# Substitutions in a minibinder against a salmonid condensin subunit 1 domain

The starting design is a 64-residue minibinder with two helices joined by an acidic loop. It sits on a largely helical surface of a condensin complex subunit 1 C-terminal domain-containing protein from Salmoninae.

Target sequence: MYACGAHDLGLNFINELIVRFCHCPKWVGRQAFAFICQAIVEEDCMPMDQFAQHLLPSLLSLSSDPVANVRVLVAKALRQSVMEKAYFKEPGSAYSDELEETVMALQADKDRDSHGISSDA

Starting binder sequence: SSKLKEVMPRAAGEYSEYLLSLIERQKAEEAETDFDDDDEVATEDDVEEVLSEMQDLLSLLSNS

Here is the predicted structure of the unmutated complex.
């Protein structure tokens, strides 16, 4: 009897991505997670329902990261890529309210952390 | 998943370039002010570590 191998390469990869980057003790690793999530969304590497189920909760968890550089990348990924997808724009999507609340919180955080921003002429 | 194998090396390279650019800005700001605490400092070793972790992760895709 031939053994039927696990065919959840995407799920194993996603779990390792979360463990190695989203939960990295160094902030650079956590920032990399947000960067990678944005790339996955922009390149359509997976259906958005699968992204929402498997990666988005971890990405949203980084919106309250203690390091501002991580929060900046989370905000970038959400505003520039995730919220631009039709799946997340539809009323009643599973995460639309949470996404909106997270982006609003990150915008307020950016204003606090924008201390010393010079005015652009 | 074959899309992931294509995109992940490119994303790793793009992030490393982003991080190197951030390091350059940090060095310039260090010369002027105490901008942030040390927990927000990135180094060139961080770039190598991220790339190494990504290579290990990609090997999981290739070996499966």
């Amino acid at each position: 009897m031939y053994a039927c191998g696990a065919h959840d390469l995407g799920l194993n990869f996603i779990n390792e991505l979360i463990v190695r980057f989203c939960h990295c003790p160094k902030w650079v690793g956590r920032q990399a997670f947000a960067f990678i999530c944005q790339a996955i969304v922009e390149e359509d590497c997976m259906p958005m329902d699968q992204f929402a189920q498997h990666l988005l909760p971890s990405l949203l968890s980084l919106s309250s990261d203690p390091v501002a550089n991580v929060r900046v990348l989370v905000a970038k990924a959400l505003r520039q890529s995730v919220m631009e997808k039709a799946y997340f724009k539809e009323p009643g999507s599973a995460y639309s309210d949470e996404l909106e609340e997270t982006v609003m919180a990150l915008q307020a955080d950016k204003d606090r952390d924008s201390h010393g921003i010079s005015s652009d002429a | 998943s074959s899309k992931l194998k294509e995109v992940m090396p490119r994303a790793a390279g793009e992030y490393s370039e982003y991080l190197l650019s951030l390091i350059e800005r940090q060095k310039a700001e260090e010369a002027e002010t105490d901008f942030d605490d040390d927990d927000e400092v990135a180094t060139e070793d961080d770039v190598e570590e991220v790339l190494s972790e990504m290579q290990d992760l990609l090997s999981l895709l290739s070996n499966s």

All structures and changes in binding described here are computed, and none has been checked by experiment.

The binder's first helix runs from the target's Cys45 and Glu43 past Phe35 to Trp27, with binder Tyr15 hydrogen-bonded to target Gln31 and the Val28 backbone. The loop meets target Trp27, Val67 and Ala68. The second helix covers target Phe13, Leu17 and Phe21 and forms salt bridges with Arg20 and Lys26. Each candidate is built from the running best, initially this design, and compared with it.

## A42V and E53L

With A42V and E53L, the candidate ranks about the same. Binder Val42 keeps the contact with target Trp27 and adds Val28. Leu53 cannot form Glu53's salt bridge to target Arg20, but still lies against Arg20 and Phe21, so nonpolar contact may make up for the lost charge pair. Neither substitution is kept.

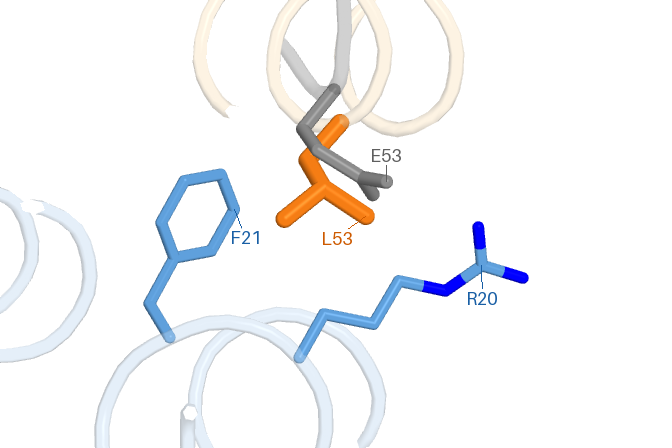
E53L beside target Arg20 and Phe21, with the old side chain in gray, the new one in orange and target residues in blue. Only one of the repeated predictions is pictured each time, with dashes for its possible hydrogen bonds; the text counts only contacts that most of the models share.

## M8R, R10K and V50A

Combining M8R, R10K and V50A has a strongly negative predicted effect. No reliable pose emerges, so only the old contacts offer clues. Binder Met8 rests on target Phe13 and Ile36, an unpromising place for arginine's charge. Lys10 would have less reach toward target Glu43, and Ala50 would cover less of target Val28. The candidate is discarded.

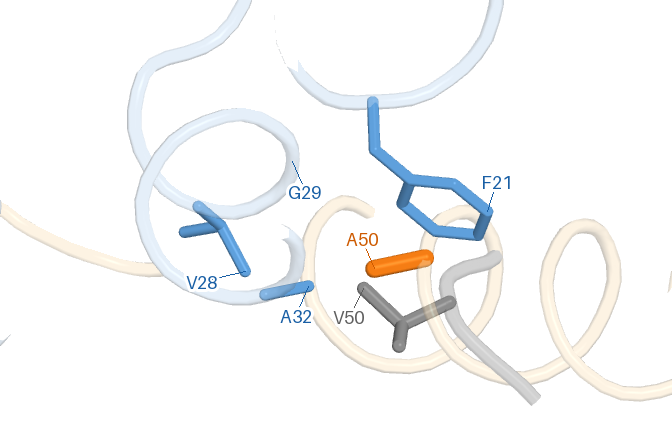
V50A with target Phe21, Val28, Gly29 and Ala32.

## Y15D, L19I and L22E

Predicted affinity falls with Y15D, L19I and L22E. Binder Asp15 touches only target Phe35, giving up the tyrosine's hydrogen bonds and its packing on Gln31 and Ala32. Glu22 loses the leucine's hold on target Trp27, while Ile19 stays on Val28. Replacing large, mostly nonpolar side chains with acids is the likely cost, and the starting design stays.

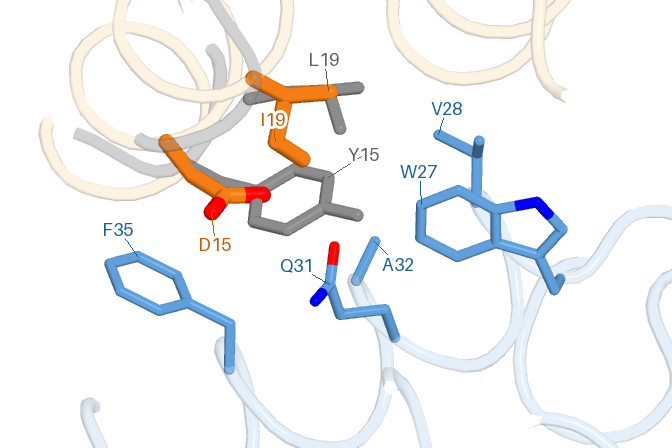
Y15D and L19I near target Trp27, Val28, Gln31, Ala32 and Phe35.

## V7Y, M54V and L57K

V7Y, M54V and L57K leave the ranking essentially unchanged, although the pose shifts. Binder Tyr7 leaves target Cys45 and lies along Ala39, Glu42 and Glu43. Val54 retains target Phe21 and Ile36 and adds Phe35. Lys57 lays its hydrocarbon stem on the target's nonpolar patch and pairs its charge with Glu16, which may explain why it is tolerated. Binder Lys3 and Leu4 lose contacts, and nothing is carried forward.

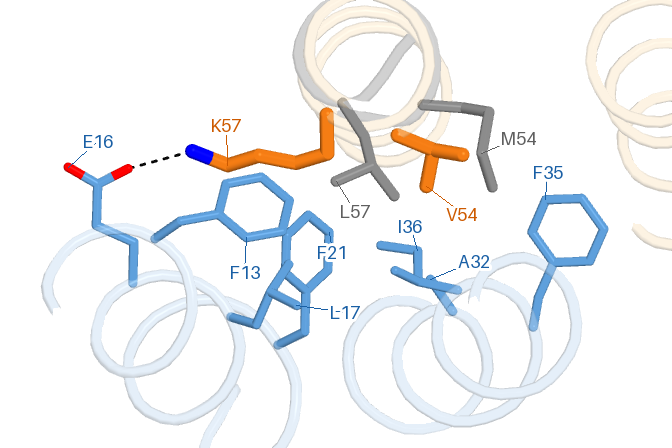
L57K and M54V near target Phe13, Glu16, Leu17, Phe21, Phe35 and Ile36, with the old binder laid onto the new pose.

## L22P and L61V

The candidate with L22P and L61V ranks lower. Binder Pro22 makes no lasting contact with target Trp27, and nearby Leu19 comes away from target Val28, as might happen if proline distorts the helix. Val61 still reaches target Phe13, which makes the proline the likelier cause. Both are dropped.

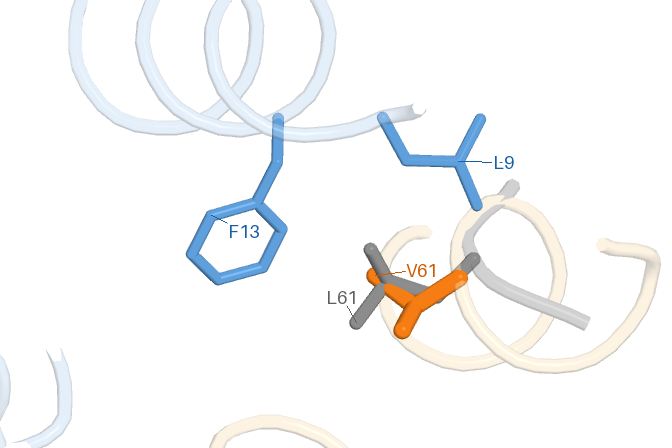
L61V beside target Leu9 and Phe13.

## V41P, A42L and E53D

For V41P, A42L and E53D, predicted affinity holds about steady. Binder Pro41, which has no amide hydrogen, loses the backbone hydrogen bond to target Trp27, while Leu42 spans Trp27 and Val28. The shorter Asp53 keeps target Phe21 but gives up the salt bridge to Arg20, which pairs with binder Asp56 instead. Gains and losses seem to cancel, and the running best is unchanged.

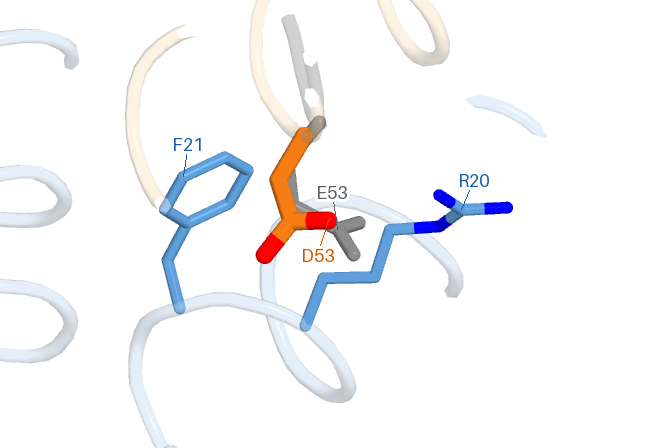
E53D beside target Arg20 and Phe21.

## Y18R, L57V and S64Q

Y18R, L57V and S64Q together rank higher. Binder Arg18 rests on target Phe35, where the tyrosine touched Leu73, though it brings a like charge close to target Lys76. Val57 keeps target Phe13, Glu16 and Leu17 and trades Phe21 for Arg20, and Gln64 stays on target Leu9.

Binder Val7, Met8 and Ala11 also gain contact with target Ala39, Leu17 and Phe35, respectively. Closer seating of the first helix may account for the gain, but no single substitution can be credited. All three enter the running best.

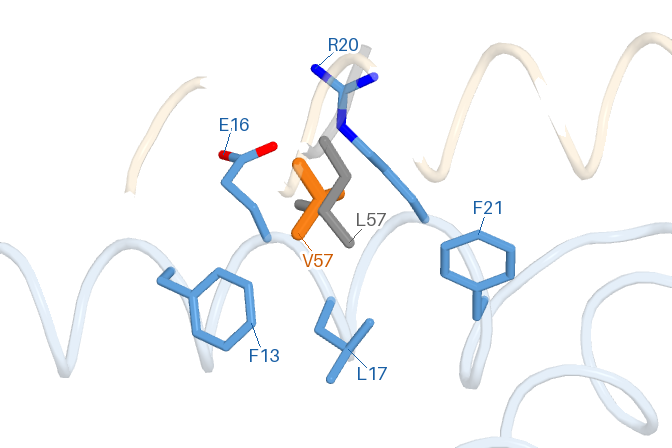
L57V among target Phe13, Glu16, Leu17, Arg20 and Phe21.

## Y15S and Q64M

Predicted affinity falls sharply with Y15S and Q64M, and the model finds no dependable pose. Serine is too small to reproduce binder Tyr15's spread across target Val28, Gln31, Ala32 and Phe35. That seems a larger disturbance than replacing the terminal Gln64, which only leans on target Leu9. Neither is retained.

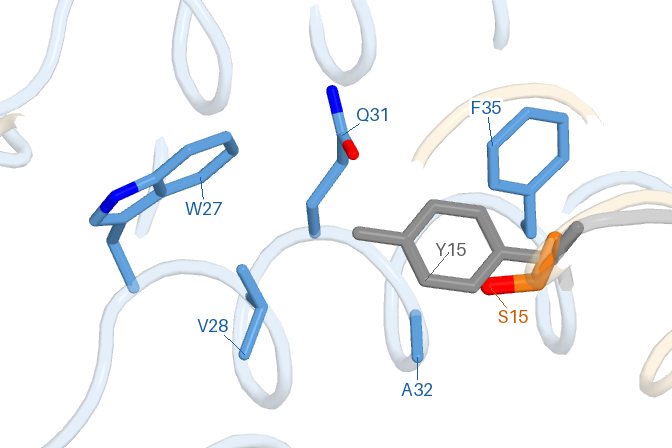
Y15S with target Trp27, Val28, Gln31, Ala32 and Phe35.

## D46P and E53A

The pair D46P and E53A ranks far worse and yields no trustworthy pose. It removes the salt bridges from binder Asp46 to target Lys26 and from Glu53 to target Arg20. Earlier candidates tolerated losing the latter, so suspicion falls on the proline, or on alanine being too short to cover target Phe21. The running best stands.

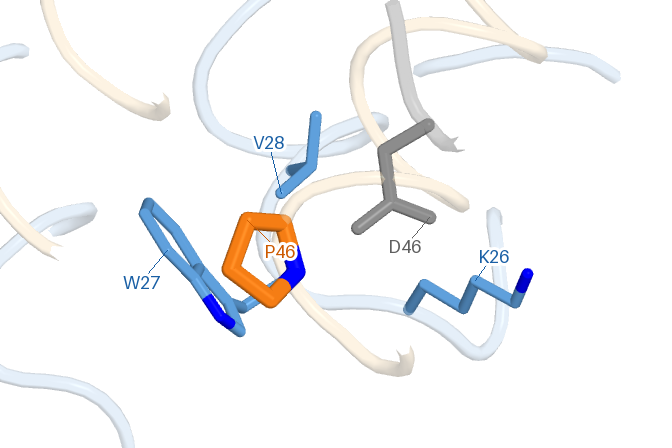
D46P near target Lys26, Trp27 and Val28, with the variant laid onto the earlier design's pose.

## M54F and L60I

With M54F and L60I, the predicted effect is positive. Binder Phe54 meets the same target residues as methionine, Phe21 and Ile36, but its rigid ring may fill the space better. Ile60 keeps target Glu16 and also reaches Phe13, while Val57 moves from target Arg20 onto Phe21. Better coverage of the target's aromatic rings is a plausible explanation, and both substitutions are carried forward.

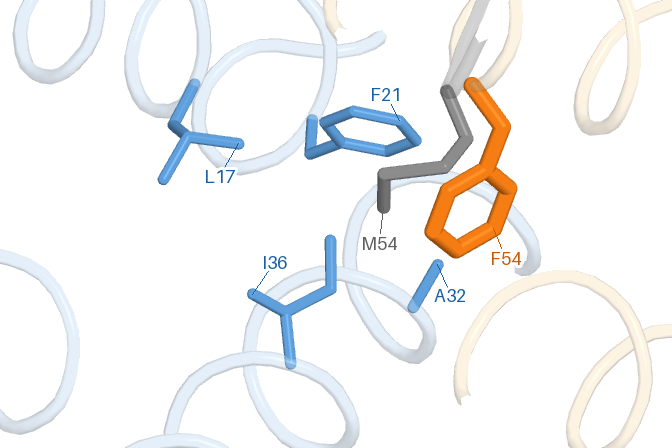
M54F among target Leu17, Phe21, Ala32 and Ile36.

## L22Y and E53R

Predicted affinity rises with L22Y and E53R. Binder Tyr22 preserves the contact with target Trp27 and extends to Asn69, where it packs and forms a hydrogen bond. Arg53 exchanges the salt bridge with target Arg20 for a hydrogen bond to that residue's backbone, and lies across Phe21 and Cys24. Both longer side chains combine packing with a polar contact, so either could contribute. This candidate becomes the running best.

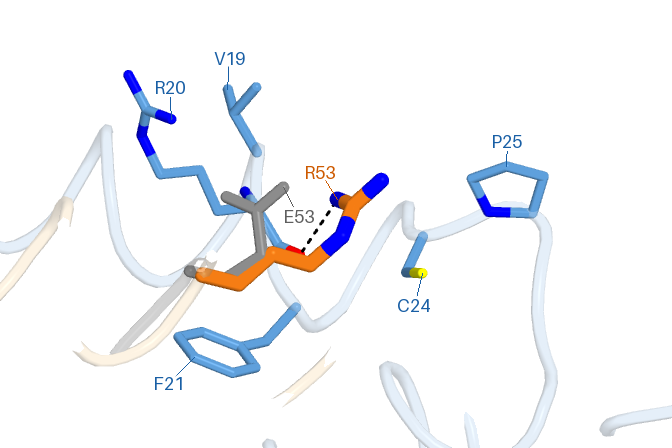
E53R beside target Val19, Arg20, Phe21, Cys24 and Pro25.

## K5L, V7L and E40Q

K5L, V7L and E40Q make little difference to the ranking. Binder position 5 has no stable target contact with either side chain. Leu7 adds target Ile40 to the valine's contacts. Gln40 keeps the hydrogen bond to the target's Asn69 backbone, loses the one to Ala68 and touches Val67. These modest exchanges are not adopted.

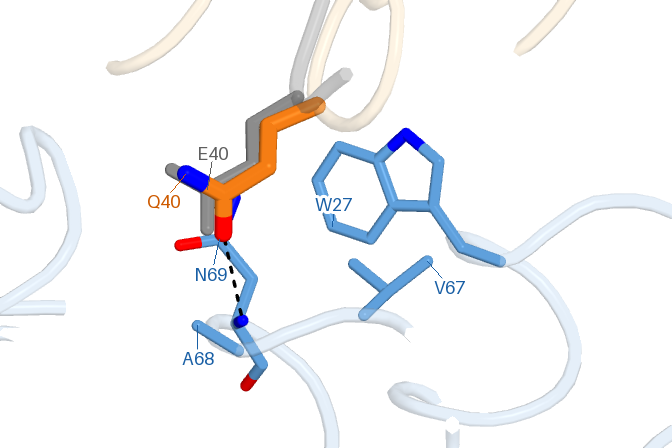
E40Q near target Trp27, Val67, Ala68 and Asn69.

## Y15I, E40R and I60H

The candidate carrying Y15I, E40R and I60H ranks much lower. Binder Ile15 still touches target Ala32 and Phe35 but has no hydroxyl for the tyrosine's hydrogen bonds. Arg40 abandons the target's Ala68 and Asn69 backbone for Ile117, and His60 loses target Phe13. Separate parts of the interface suffer at once, so the cost cannot be apportioned, and all three are rejected.

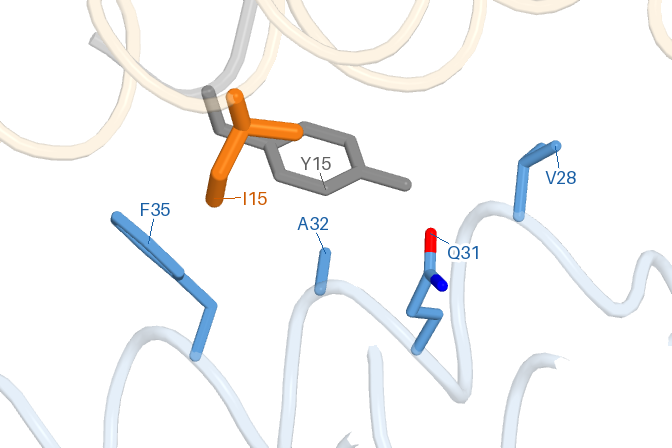
Y15I with target Val28, Gln31, Ala32 and Phe35.

## A11L and D39E

A11L and D39E have a roughly neutral predicted effect. Binder Leu11 reaches beyond target Phe35 to Ile36 and Ala39, but Val7 loses target Ala39, so the extra bulk may simply redistribute packing. Asp39 only grazes target Trp27 and Val67, and Glu39 makes no persistent contact. The running best is kept.

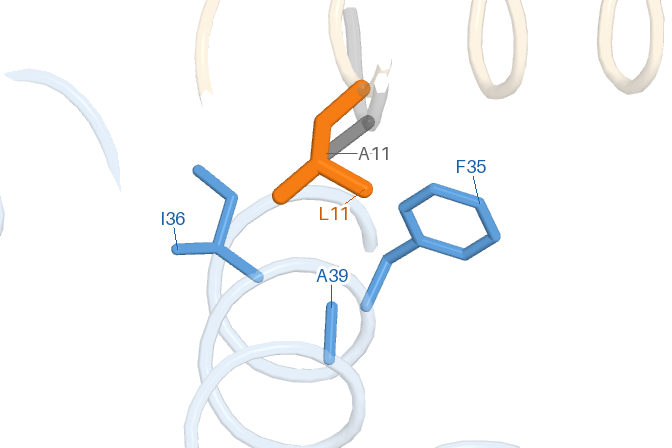
A11L beside target Phe35, Ile36 and Ala39.

## E40Q and V41Q

Predicted affinity barely moves with E40Q and V41Q. Binder Gln40 again holds the target's Asn69 backbone and touches Val67. Gln41 preserves the hydrogen bond to target Trp27, which comes from the binder's main chain and so needs no particular side chain. Neither substitution is taken up.

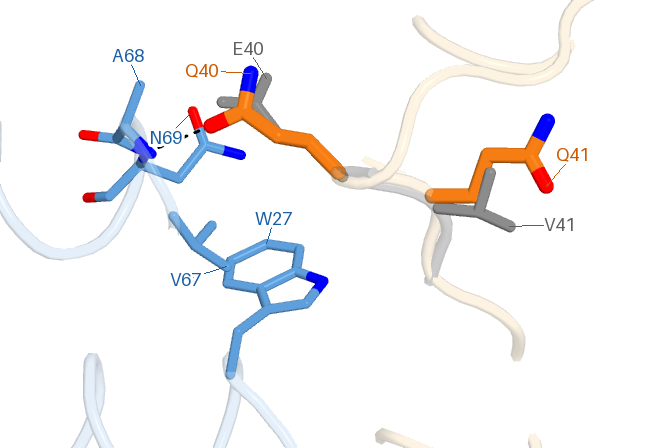
E40Q and V41Q near target Trp27, Val67, Ala68 and Asn69.

## V50P and D56P

With V50P and D56P, the predicted effect is severely negative, and no credible pose remains. Binder Val50 normally rests on target Val28, and Asp56 forms a salt bridge with target Arg20. Prolines here remove both side chains and probably break the second helix as well. The candidate is set aside.

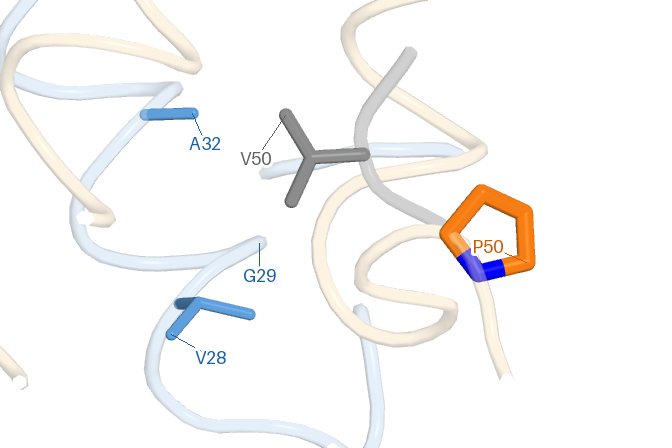
V50P near target Val28, Gly29 and Ala32, with the variant laid onto the earlier design's pose.

## The final design

The best design overall carries Y18R, L22Y, E53R, M54F, L57V, L60I and S64Q. It ranks far higher than the start, and its interface is predicted with confidence.

Final binder sequence: SSKLKEVMPRAAGEYSERLLSYIERQKAEEAETDFDDDDEVATEDDVEEVLSRFQDVLSILSNQ

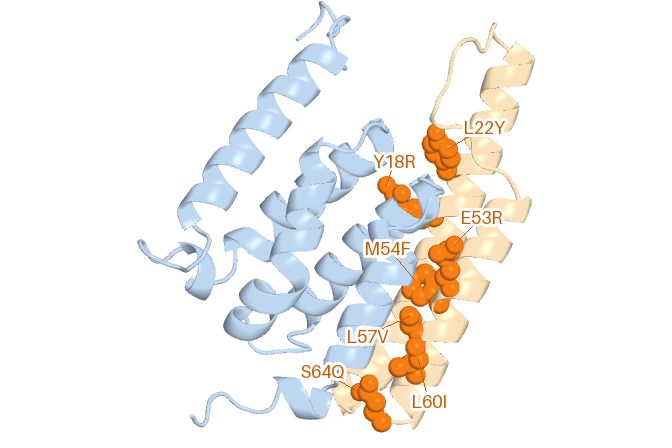
The whole final complex, with the target in pale blue, the binder in pale orange and side chains that differ from the start as orange spheres.

## What this target wants from a binder

The predictions favor nonpolar coverage of target Phe13, Leu17, Phe21, Val28 and Ile36. Binder Leu4, Met8, Leu19, Val50 and Leu61 supply it from the outset, and the best design adds an aromatic ring at 54 and branched side chains at 57 and 60.

They also favor side chains that pack and hydrogen-bond at once: binder Tyr15 at target Val28 and Gln31, Tyr22 at target Trp27 and Asn69, and Arg53 beside target Phe21 and the Arg20 backbone. Every candidate replacing Tyr15 ranks worse, though always with other changes present. Binder Arg10, Asp46 and Asp56 complement target Glu43, Lys26 and Arg20, while position 53 need not be acidic.

Binder positions 5, 7, 11, 39, 41 and 42 appear tolerant, and 40 accepts glutamate or glutamine. The predictions argue against proline in either helix, acids at 15 or 22, and shrinking Val50. Arginine at 8 or 40 and histidine at 60 are also suspect, though none was tried alone.